# A nanobody against a bacterial PqqA binding protein

The target is a bacterial PqqA binding protein, or possibly one domain of it. Its site combines a stretch of β-strand and adjoining loops with a helical surface of acidic and hydrophobic side chains.

Target sequence: MAALTTQTIVRLTPTYRLQWEPVQNAYVLLYPEGMVTLNATAGEILTRCDGMHRVAEIIADLQRLYPETDAATHLSADVLEFMEIARNEGWLRTV

Starting nanobody: EVQLVESGGGLVQTGDSLRLSCAASGSDVSDLTMAWFRQAPGKQRELVARVLKFDVTIYADFAKVRFTISRDTAKQTVYLQMSSLRPEDTAVYYCAVQIGDDMYWGQGTQVTVSS

Structure prediction before any mutation:
């Protein structure tokens, strides 16, 4: 299975529903067997996984939300690593 | 070799809360997937909750409202906060850590919920 790259396009797997939960102040993924709770950054990543954008485009958009310049390098690596975790868990697929 | 020691189990009444702890030693577990499982007599061991890198948490459906998994990296400890306990929550609760493709388990702590 090939590693994700910044040119990969990803989408949320249809059986998972991403929601903002105001009471918990957190994003959650809901599916029939359980629930995933996400920090804000992970949630913002998944909201952009729509099957229409390359990873590079998602990273660029997130950099506008988190404008600290030194974080930009770590943001790219962290986004790719999180997306690999999410793919391994079945939350995302490649297009 | 990693060692996991669970604590905090015991006998409680329906509706009570209980906090389980799992202290890890022998390896740095800060970025590793850790989990709580439970096994009632005569049943298969089942996942309760997992915490992954980036502190992403995953709950089984029965646990998603009443249980919270968390991690204290400084103490190398994972917790399971259980609330609104019911007799069907009676089980041995096991802490686990995933290292590579392998799972490592603690000895378990008994939780018994009476009417």
């Amino acid at each position: 299975m090939a590693a994700l790259t910044t040119q990969t396009i990803v989408r949320l797997t249809p059986t998972y529903r991403l929601q903002w939960e105001p009471v918990q102040n957190a994003y959650v993924l809901l599916y029939p067997e359980g629930m995933v709770t996400l920090n804000a950054t992970a949630g913002e990543i998944l909201t952009r996984c729509d099957g229409m954008h390359r990873v590079a485009e998602i990273i660029a958009d997130l950099q506008r939300l988190y404008p600290e310049t030194d974080a930009a390098t770590h943001l790219s690596a962290d986004v790719l690593e999180f997306m690999e975790i999410a793919r391994n868990e079945g939350w995302l697929r490649t297009v | 070799e990693v060692q996991l020691v669970e604590s905090g189990g015991g006998l409680v009444q329906t509706g009570d809360s209980l906090r389980l702890s799992c202290a890890a030693s022998g390896s740095d577990v800060s970025d590793l997937t850790m989990a709580w499982f439970r096994q009632a007599p005569g049943k298969q061991r089942e996942l309760v909750a997992r915490v992954l890198k980036f502190d992403v948490t995953i709950y089984a459906d029965f646990a998603k409202v009443r249980f919270t998994i968390s991690r204290d990296t400084a103490k190398q400890t994972v917790y399971l906060q259980m609330s609104s306990l019911r007799p069907e929550d009676t089980a041995v609760y096991y802490c686990a850590v995933q290292i590579g493709d392998d799972m490592y388990w603690g000895q378990g702590t008994q939780v018994t919920v009476s009417s």

Numbering runs sequentially along each chain and follows no antibody scheme. All structures and binding effects here are model predictions, and experiments could show otherwise.

The nanobody binds chiefly through its CDR2 region. Its Thr57, Tyr59 and Asp61 form backbone hydrogen bonds with the target's Thr37, Met35 and Glu33, while its Arg50 and Lys53 form salt bridges with the target's Glu89 and Glu81. Each step makes one substitution in the nanobody and is compared with the baseline, the best design up to that point.

## Step 1: Valine in place of Leu52

Leu52 packs against the target's Glu89. With valine, the modelled interface deteriorates sharply, and no reliable binding pose emerges. The shorter side chain may fail to reach the glutamate.

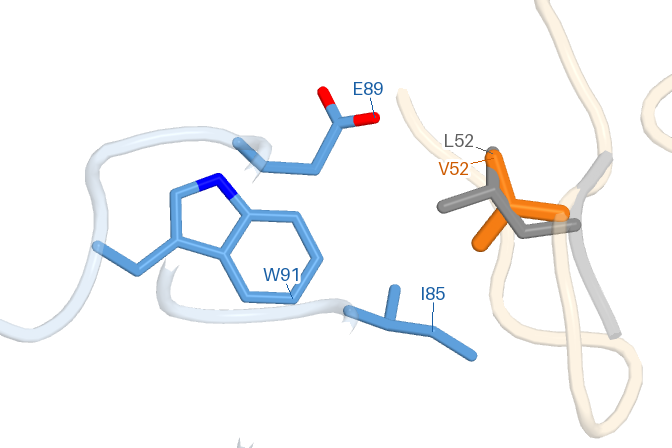
Valine in place of Leu52, overlaid on the earlier pose near Ile85, Glu89 and Trp91, with the old side chain gray, the new one orange and target residues blue. In every panel, a dashed line is a polar contact in that particular model; some don't hold up in repeat predictions, and the text doesn't count them.

## Step 2: Threonine in place of Val56

Val56 rests on the target's Leu38 and Trp91. Threonine brings a large predicted loss and leaves the binding mode uncertain. The two residues have nearly the same shape, so the likely cost is a hydroxyl group in hydrophobic surroundings.

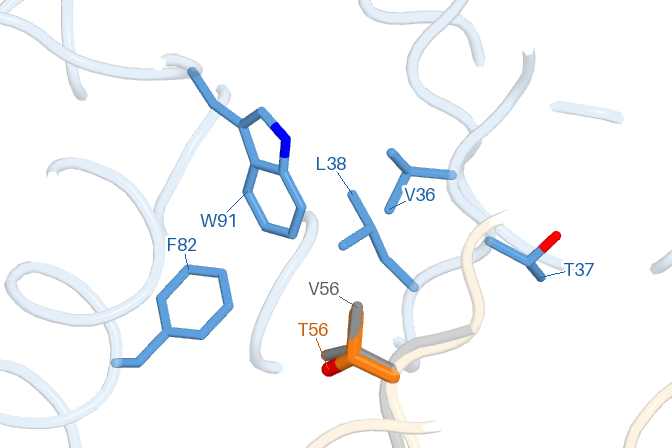
Threonine in place of Val56, overlaid on the earlier pose near the target's Leu38, Phe82 and Trp91.

## Step 3: Glutamine in place of Lys53

Lys53 lies along the target's Glu81 and forms a salt bridge with it. The substitution is predicted to be strongly deleterious, with no dependable pose. Glutamine can donate hydrogen bonds but is neutral, which suggests that the charge matters.

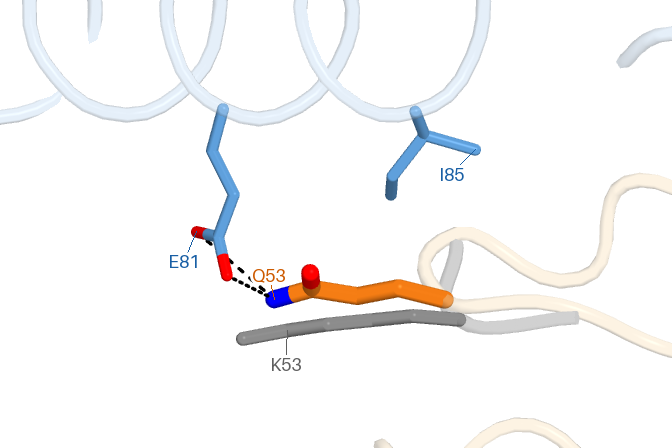
Glutamine in place of Lys53, with the target's Glu81 and Ile85.

## Step 4: Leucine in place of Ile58

Ile58 contacts the target's Val36 and Trp91. Its isomer leucine produces a large predicted loss, and the nanobody cannot be placed with confidence. Moving the branch away from the β-carbon may spoil the fit or weaken the preference for an extended backbone.

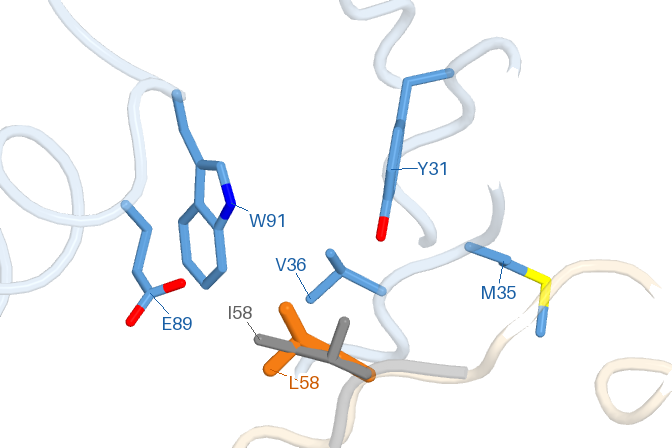
Leucine in place of Ile58, with the target's Val36 and Trp91.

## Step 5: Lysine in place of Phe54

Phe54 packs against the target's Asp78, Glu81, Phe82 and Ile85, and its backbone hydrogen-bonds to the target's Asn39. The modelled interface deteriorates severely, leaving no convincing pose. Nearby acidic groups apparently cannot make up for the loss of the ring's packing.

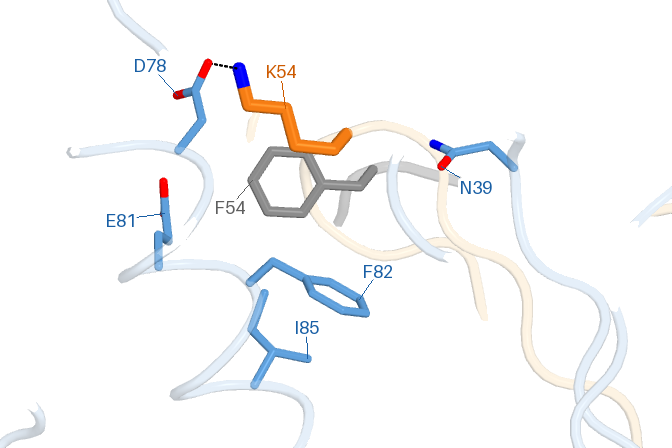
Lysine in place of Phe54, with the target's Asp78, Glu81, Phe82 and Ile85.

## Step 6: Leucine in place of Phe54

Leucine offers a smaller hydrophobic group to the same helical patch. The result is a large predicted loss, again without a reliable pose. Hydrophobicity alone seems insufficient where the baseline has a broad, flat ring.

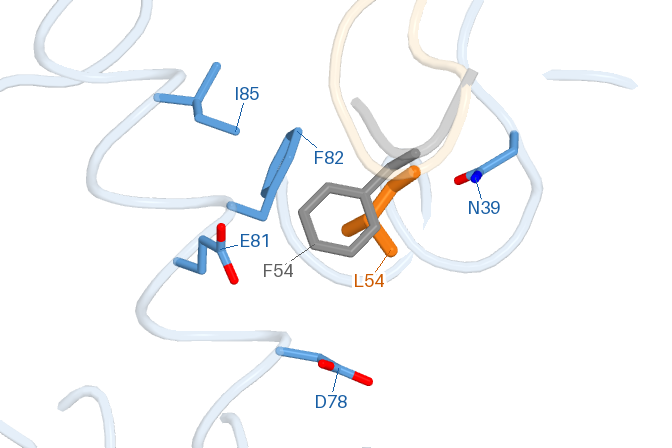
Leucine in place of Phe54, with the target's Asp78, Glu81, Phe82 and Ile85.

## Step 7: Phenylalanine in place of Ile58

An aromatic ring replaces the isoleucine lying on the target's Val36 and Trp91. This is predicted to be highly deleterious, and the pose becomes uncertain. The rigid ring may be too bulky for the space.

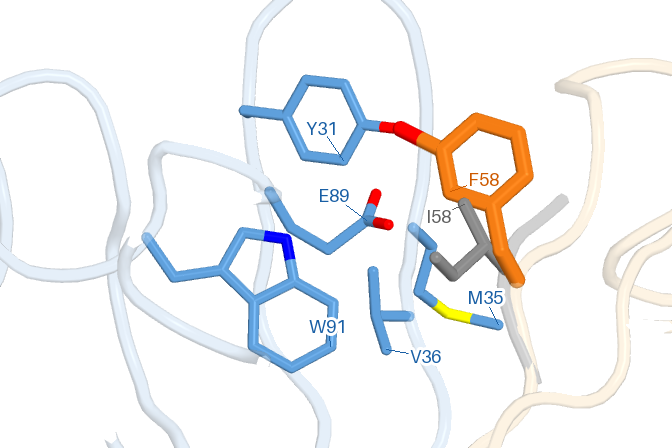
Phenylalanine in place of Ile58, with the target's Tyr31, Val36 and Trp91.

## Step 8: Tryptophan in place of Tyr59

Tyr59 meets the target's Met35 through both backbone hydrogen bonding and packing. Tryptophan gives a predicted loss. It keeps both interactions and even adds a hydrogen bond to the target's Thr37, so the contacts do not explain the result.

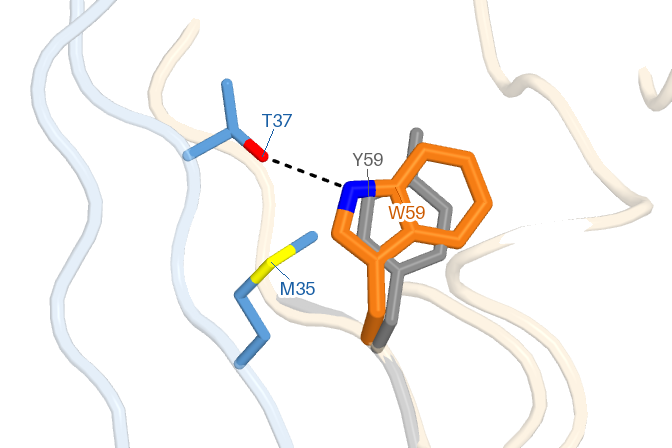
Tryptophan in place of Tyr59, with the target's Met35 and Thr37.

## Step 9: Alanine in place of Tyr59

Alanine removes the ring that rests on the target's Met35. The modelled interface deteriorates. The backbone bond survives but the packing goes, suggesting that the tyrosine side chain makes a contribution of its own.

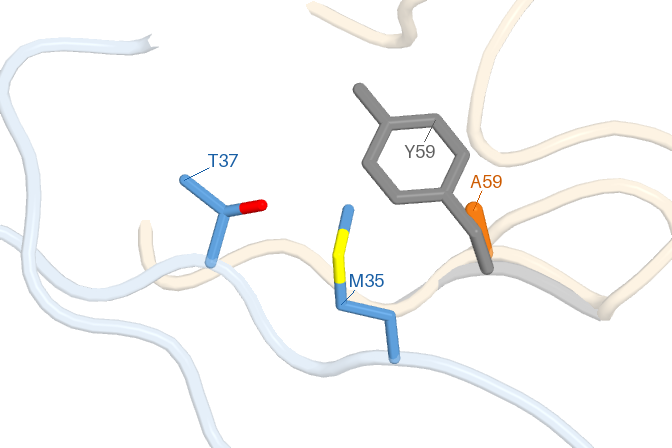
Alanine in place of Tyr59, with the target's Met35 and Thr37.

## Step 10: Glutamate in place of Tyr59

Here a carboxylate replaces the ring beside the target's Met35. A large predicted loss follows, with no trustworthy pose. Glutamate fares worse than alanine, perhaps because it both removes the ring and sets a charge against a nonpolar neighbor.

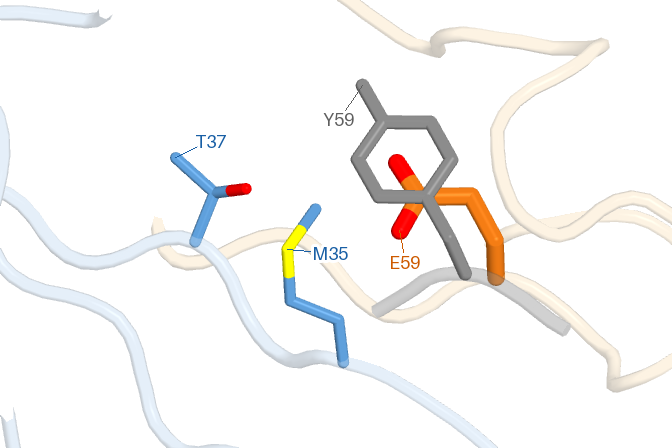
Glutamate in place of Tyr59, with the target's Met35 and Thr37.

## Step 11: Histidine in place of Ile58

A polar ring takes over from the isoleucine that touches the target's Val36 and Trp91. The substitution is predicted to be deleterious. Histidine keeps Val36 and both packs against and hydrogen-bonds to the target's Tyr31, but it loses Trp91, and the nanobody's Tyr59 stops packing on the target's Met35. The new bond probably does not offset an awkward fit.

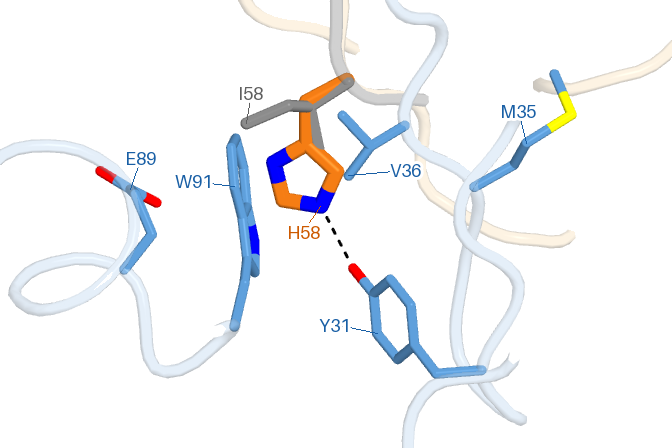
Histidine in place of Ile58, with the target's Tyr31, Val36 and Trp91.

## Step 12: Serine in place of Leu52

Serine puts a small polar group where leucine packs against the target's Glu89. The predicted loss is large, and no clear pose is found. Like valine, serine may be too short to fill the space.

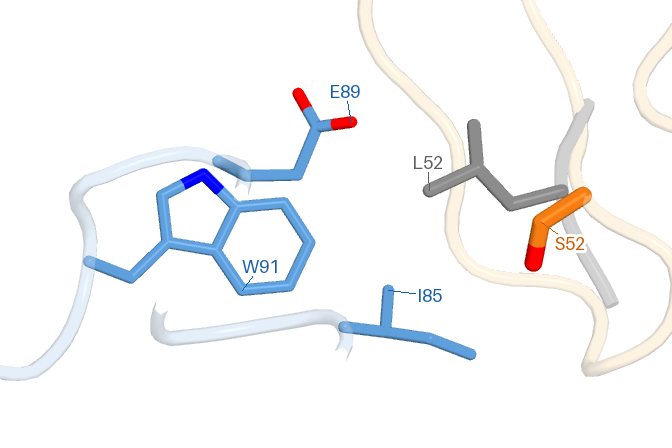
Serine in place of Leu52, overlaid on the earlier pose near the target's Ile85, Glu89 and Trp91.

## Step 13: Methionine in place of Ile58

An unbranched chain replaces the isoleucine against the target's Val36 and Trp91. This is predicted to be roughly neutral, and the baseline stays. Methionine retains both contacts, although the nanobody's Tyr59 no longer packs on the target's Met35. Its flexibility may let it adapt where leucine and the rings cannot.

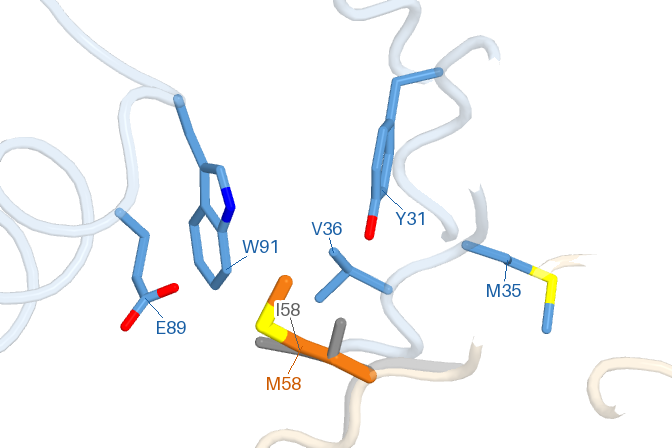
Methionine in place of Ile58, with the target's Met35, Val36 and Trp91.

## Step 14: Arginine in place of Leu52

Arginine brings a positive charge to the position that packs against the target's Glu89. The modelled interface deteriorates markedly, and the binding mode is unresolved. The nanobody's Arg50 already pairs with that glutamate, so position 52 probably serves through leucine's particular nonpolar shape.

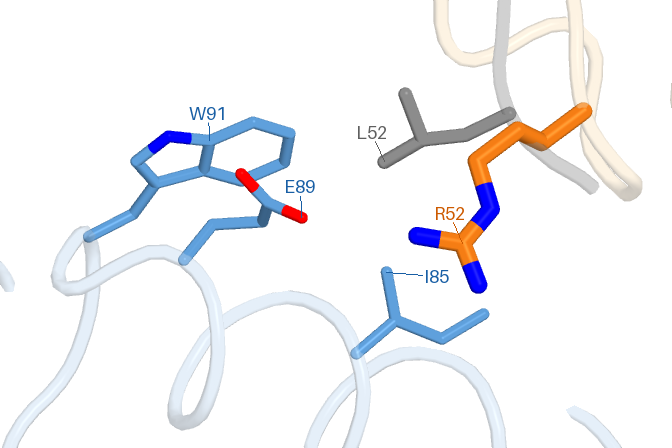
Arginine in place of Leu52, with the target's Ile85, Glu89 and Trp91.

## Step 15: Glutamate in place of Asp55

Asp55 makes no persistent contact with the target. Glutamate yields a predicted gain and enters the baseline. It forms a hydrogen bond to the target's Asn39, plausibly because the extra methylene brings the carboxylate within reach.

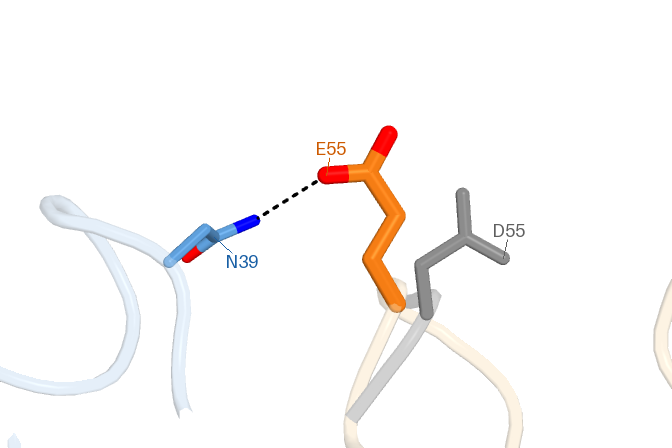
Glutamate in place of Asp55, with the target's Asn39.

## Step 16: Glycine in place of Val56

In the current baseline, Val56 touches the target's Phe82 as well as Leu38 and Trp91. Glycine is predicted to be severely deleterious and gives no credible pose. It probably leaves a cavity and loosens the backbone. Together with threonine, it points to a need for nonpolar bulk here.

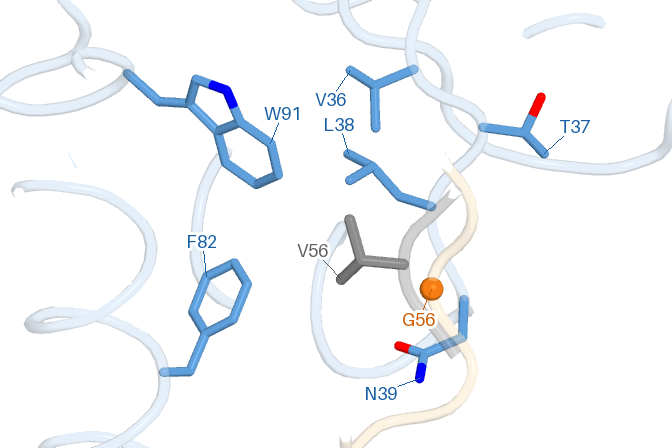
Glycine in place of Val56, with the target's Leu38, Phe82 and Trp91.

## Step 17: Valine in place of Ile58

Valine shortens by one carbon the side chain that meets the target's Val36 and Trp91. The modelled interface improves, and the substitution is carried forward with Glu55. Val58 packs only on Val36, and the nanobody's Val56 loses its contact with the target's Phe82. The contacts do not account for the gain, though a compact β-branched residue may sit more easily along the target's strand.

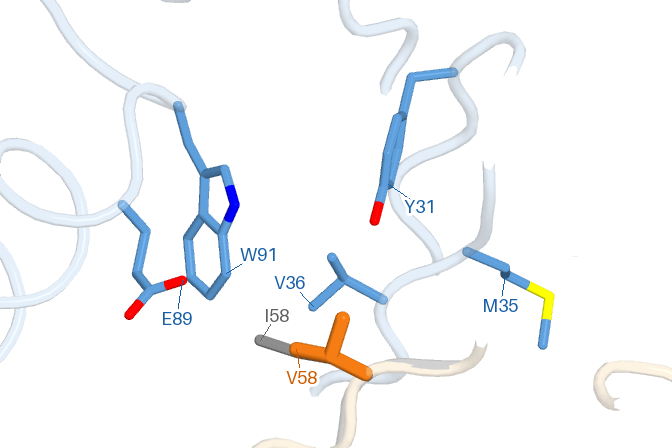
Valine in place of Ile58, with the target's Val36 and Trp91.

## Step 18: Tyrosine in place of Thr57

Thr57 forms a backbone hydrogen bond with the target's Thr37. Tyrosine is predicted to be beneficial and joins Glu55 and Val58 in the baseline. The bond persists, and the nanobody's Tyr59 regains its packing on the target's Met35, which had lapsed in the preceding baseline. The new ring adds no contact of its own, so the benefit may be indirect.

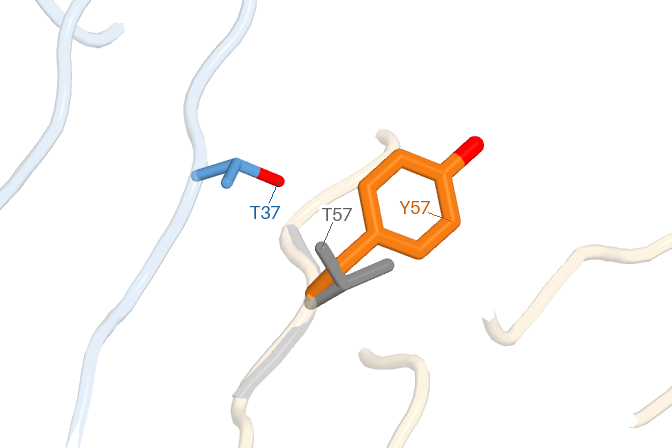
Tyrosine in place of Thr57, with the target's Thr37.

## Step 19: Tyrosine in place of Val58

Val58 packs against the target's Val36. Tyrosine causes a large predicted loss and is not retained. Like histidine, it keeps Val36 and adds packing and a hydrogen bond with the target's Tyr31. Every ring tried here is unfavorable, which suggests that rigid bulk costs more than these contacts repay.

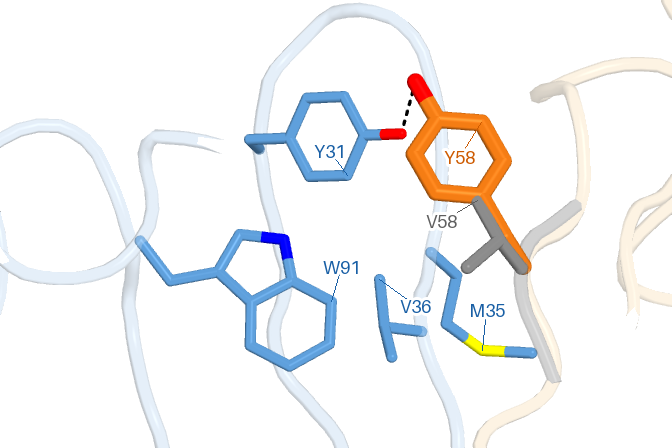
Tyrosine in place of Val58, with the target's Tyr31 and Val36.

## The final design

The best design, reached at step 18, carries glutamate in place of Asp55, tyrosine in place of Thr57 and valine in place of Ile58.

Final nanobody: EVQLVESGGGLVQTGDSLRLSCAASGSDVSDLTMAWFRQAPGKQRELVARVLKFEVYVYADFAKVRFTISRDTAKQTVYLQMSSLRPEDTAVYYCAVQIGDDMYWGQGTQVTVSS

It shows a large predicted gain over the start, and its interface is modelled with confidence. The salt bridges and backbone-to-backbone bonds remain. Neither Phe54 nor Glu55 shows a steady hydrogen bond to the target's Asn39 in this complex, so the explanation for the glutamate's benefit is tentative.

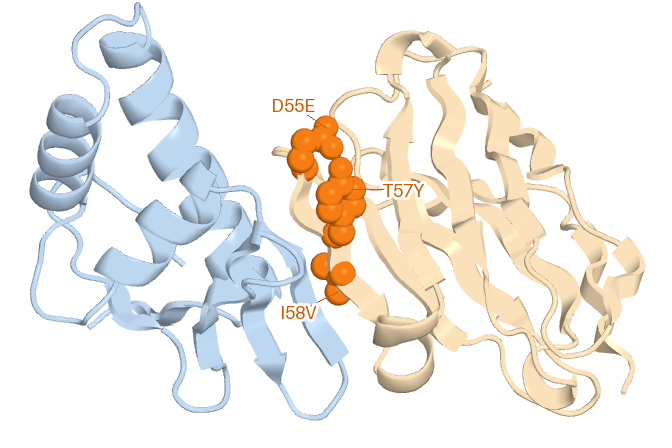
The final complex, with the target pale blue, the nanobody pale orange and the substituted side chains as orange spheres.

## What this target wants from a binder

The predictions favor an extended CDR2 segment whose backbone pairs with the target's Met35 and Thr37. Along it, they prefer tyrosine at nanobody positions 57 and 59, and a compact β-branched residue at 58, ideally valine, against the target's Val36. Beside that segment they favor nonpolar Val56 on the target's Leu38 and Trp91, aromatic Phe54 on the helix around Phe82 and Ile85, and Leu52 against Glu89. Lys53 supplies a positive charge for the target's Glu81, and Arg50, which was never varied, does so for Glu89. At position 55, glutamate is preferred to aspartate.

The predictions disfavor shortening or charging Leu52, neutralizing Lys53, removing the ring of Phe54, and making Val56 polar or deleting its side chain. They also argue against leucine or a ring at 58, and against tryptophan, alanine or glutamate at 59. At those last two positions, an added hydrogen bond is not enough to produce a predicted gain.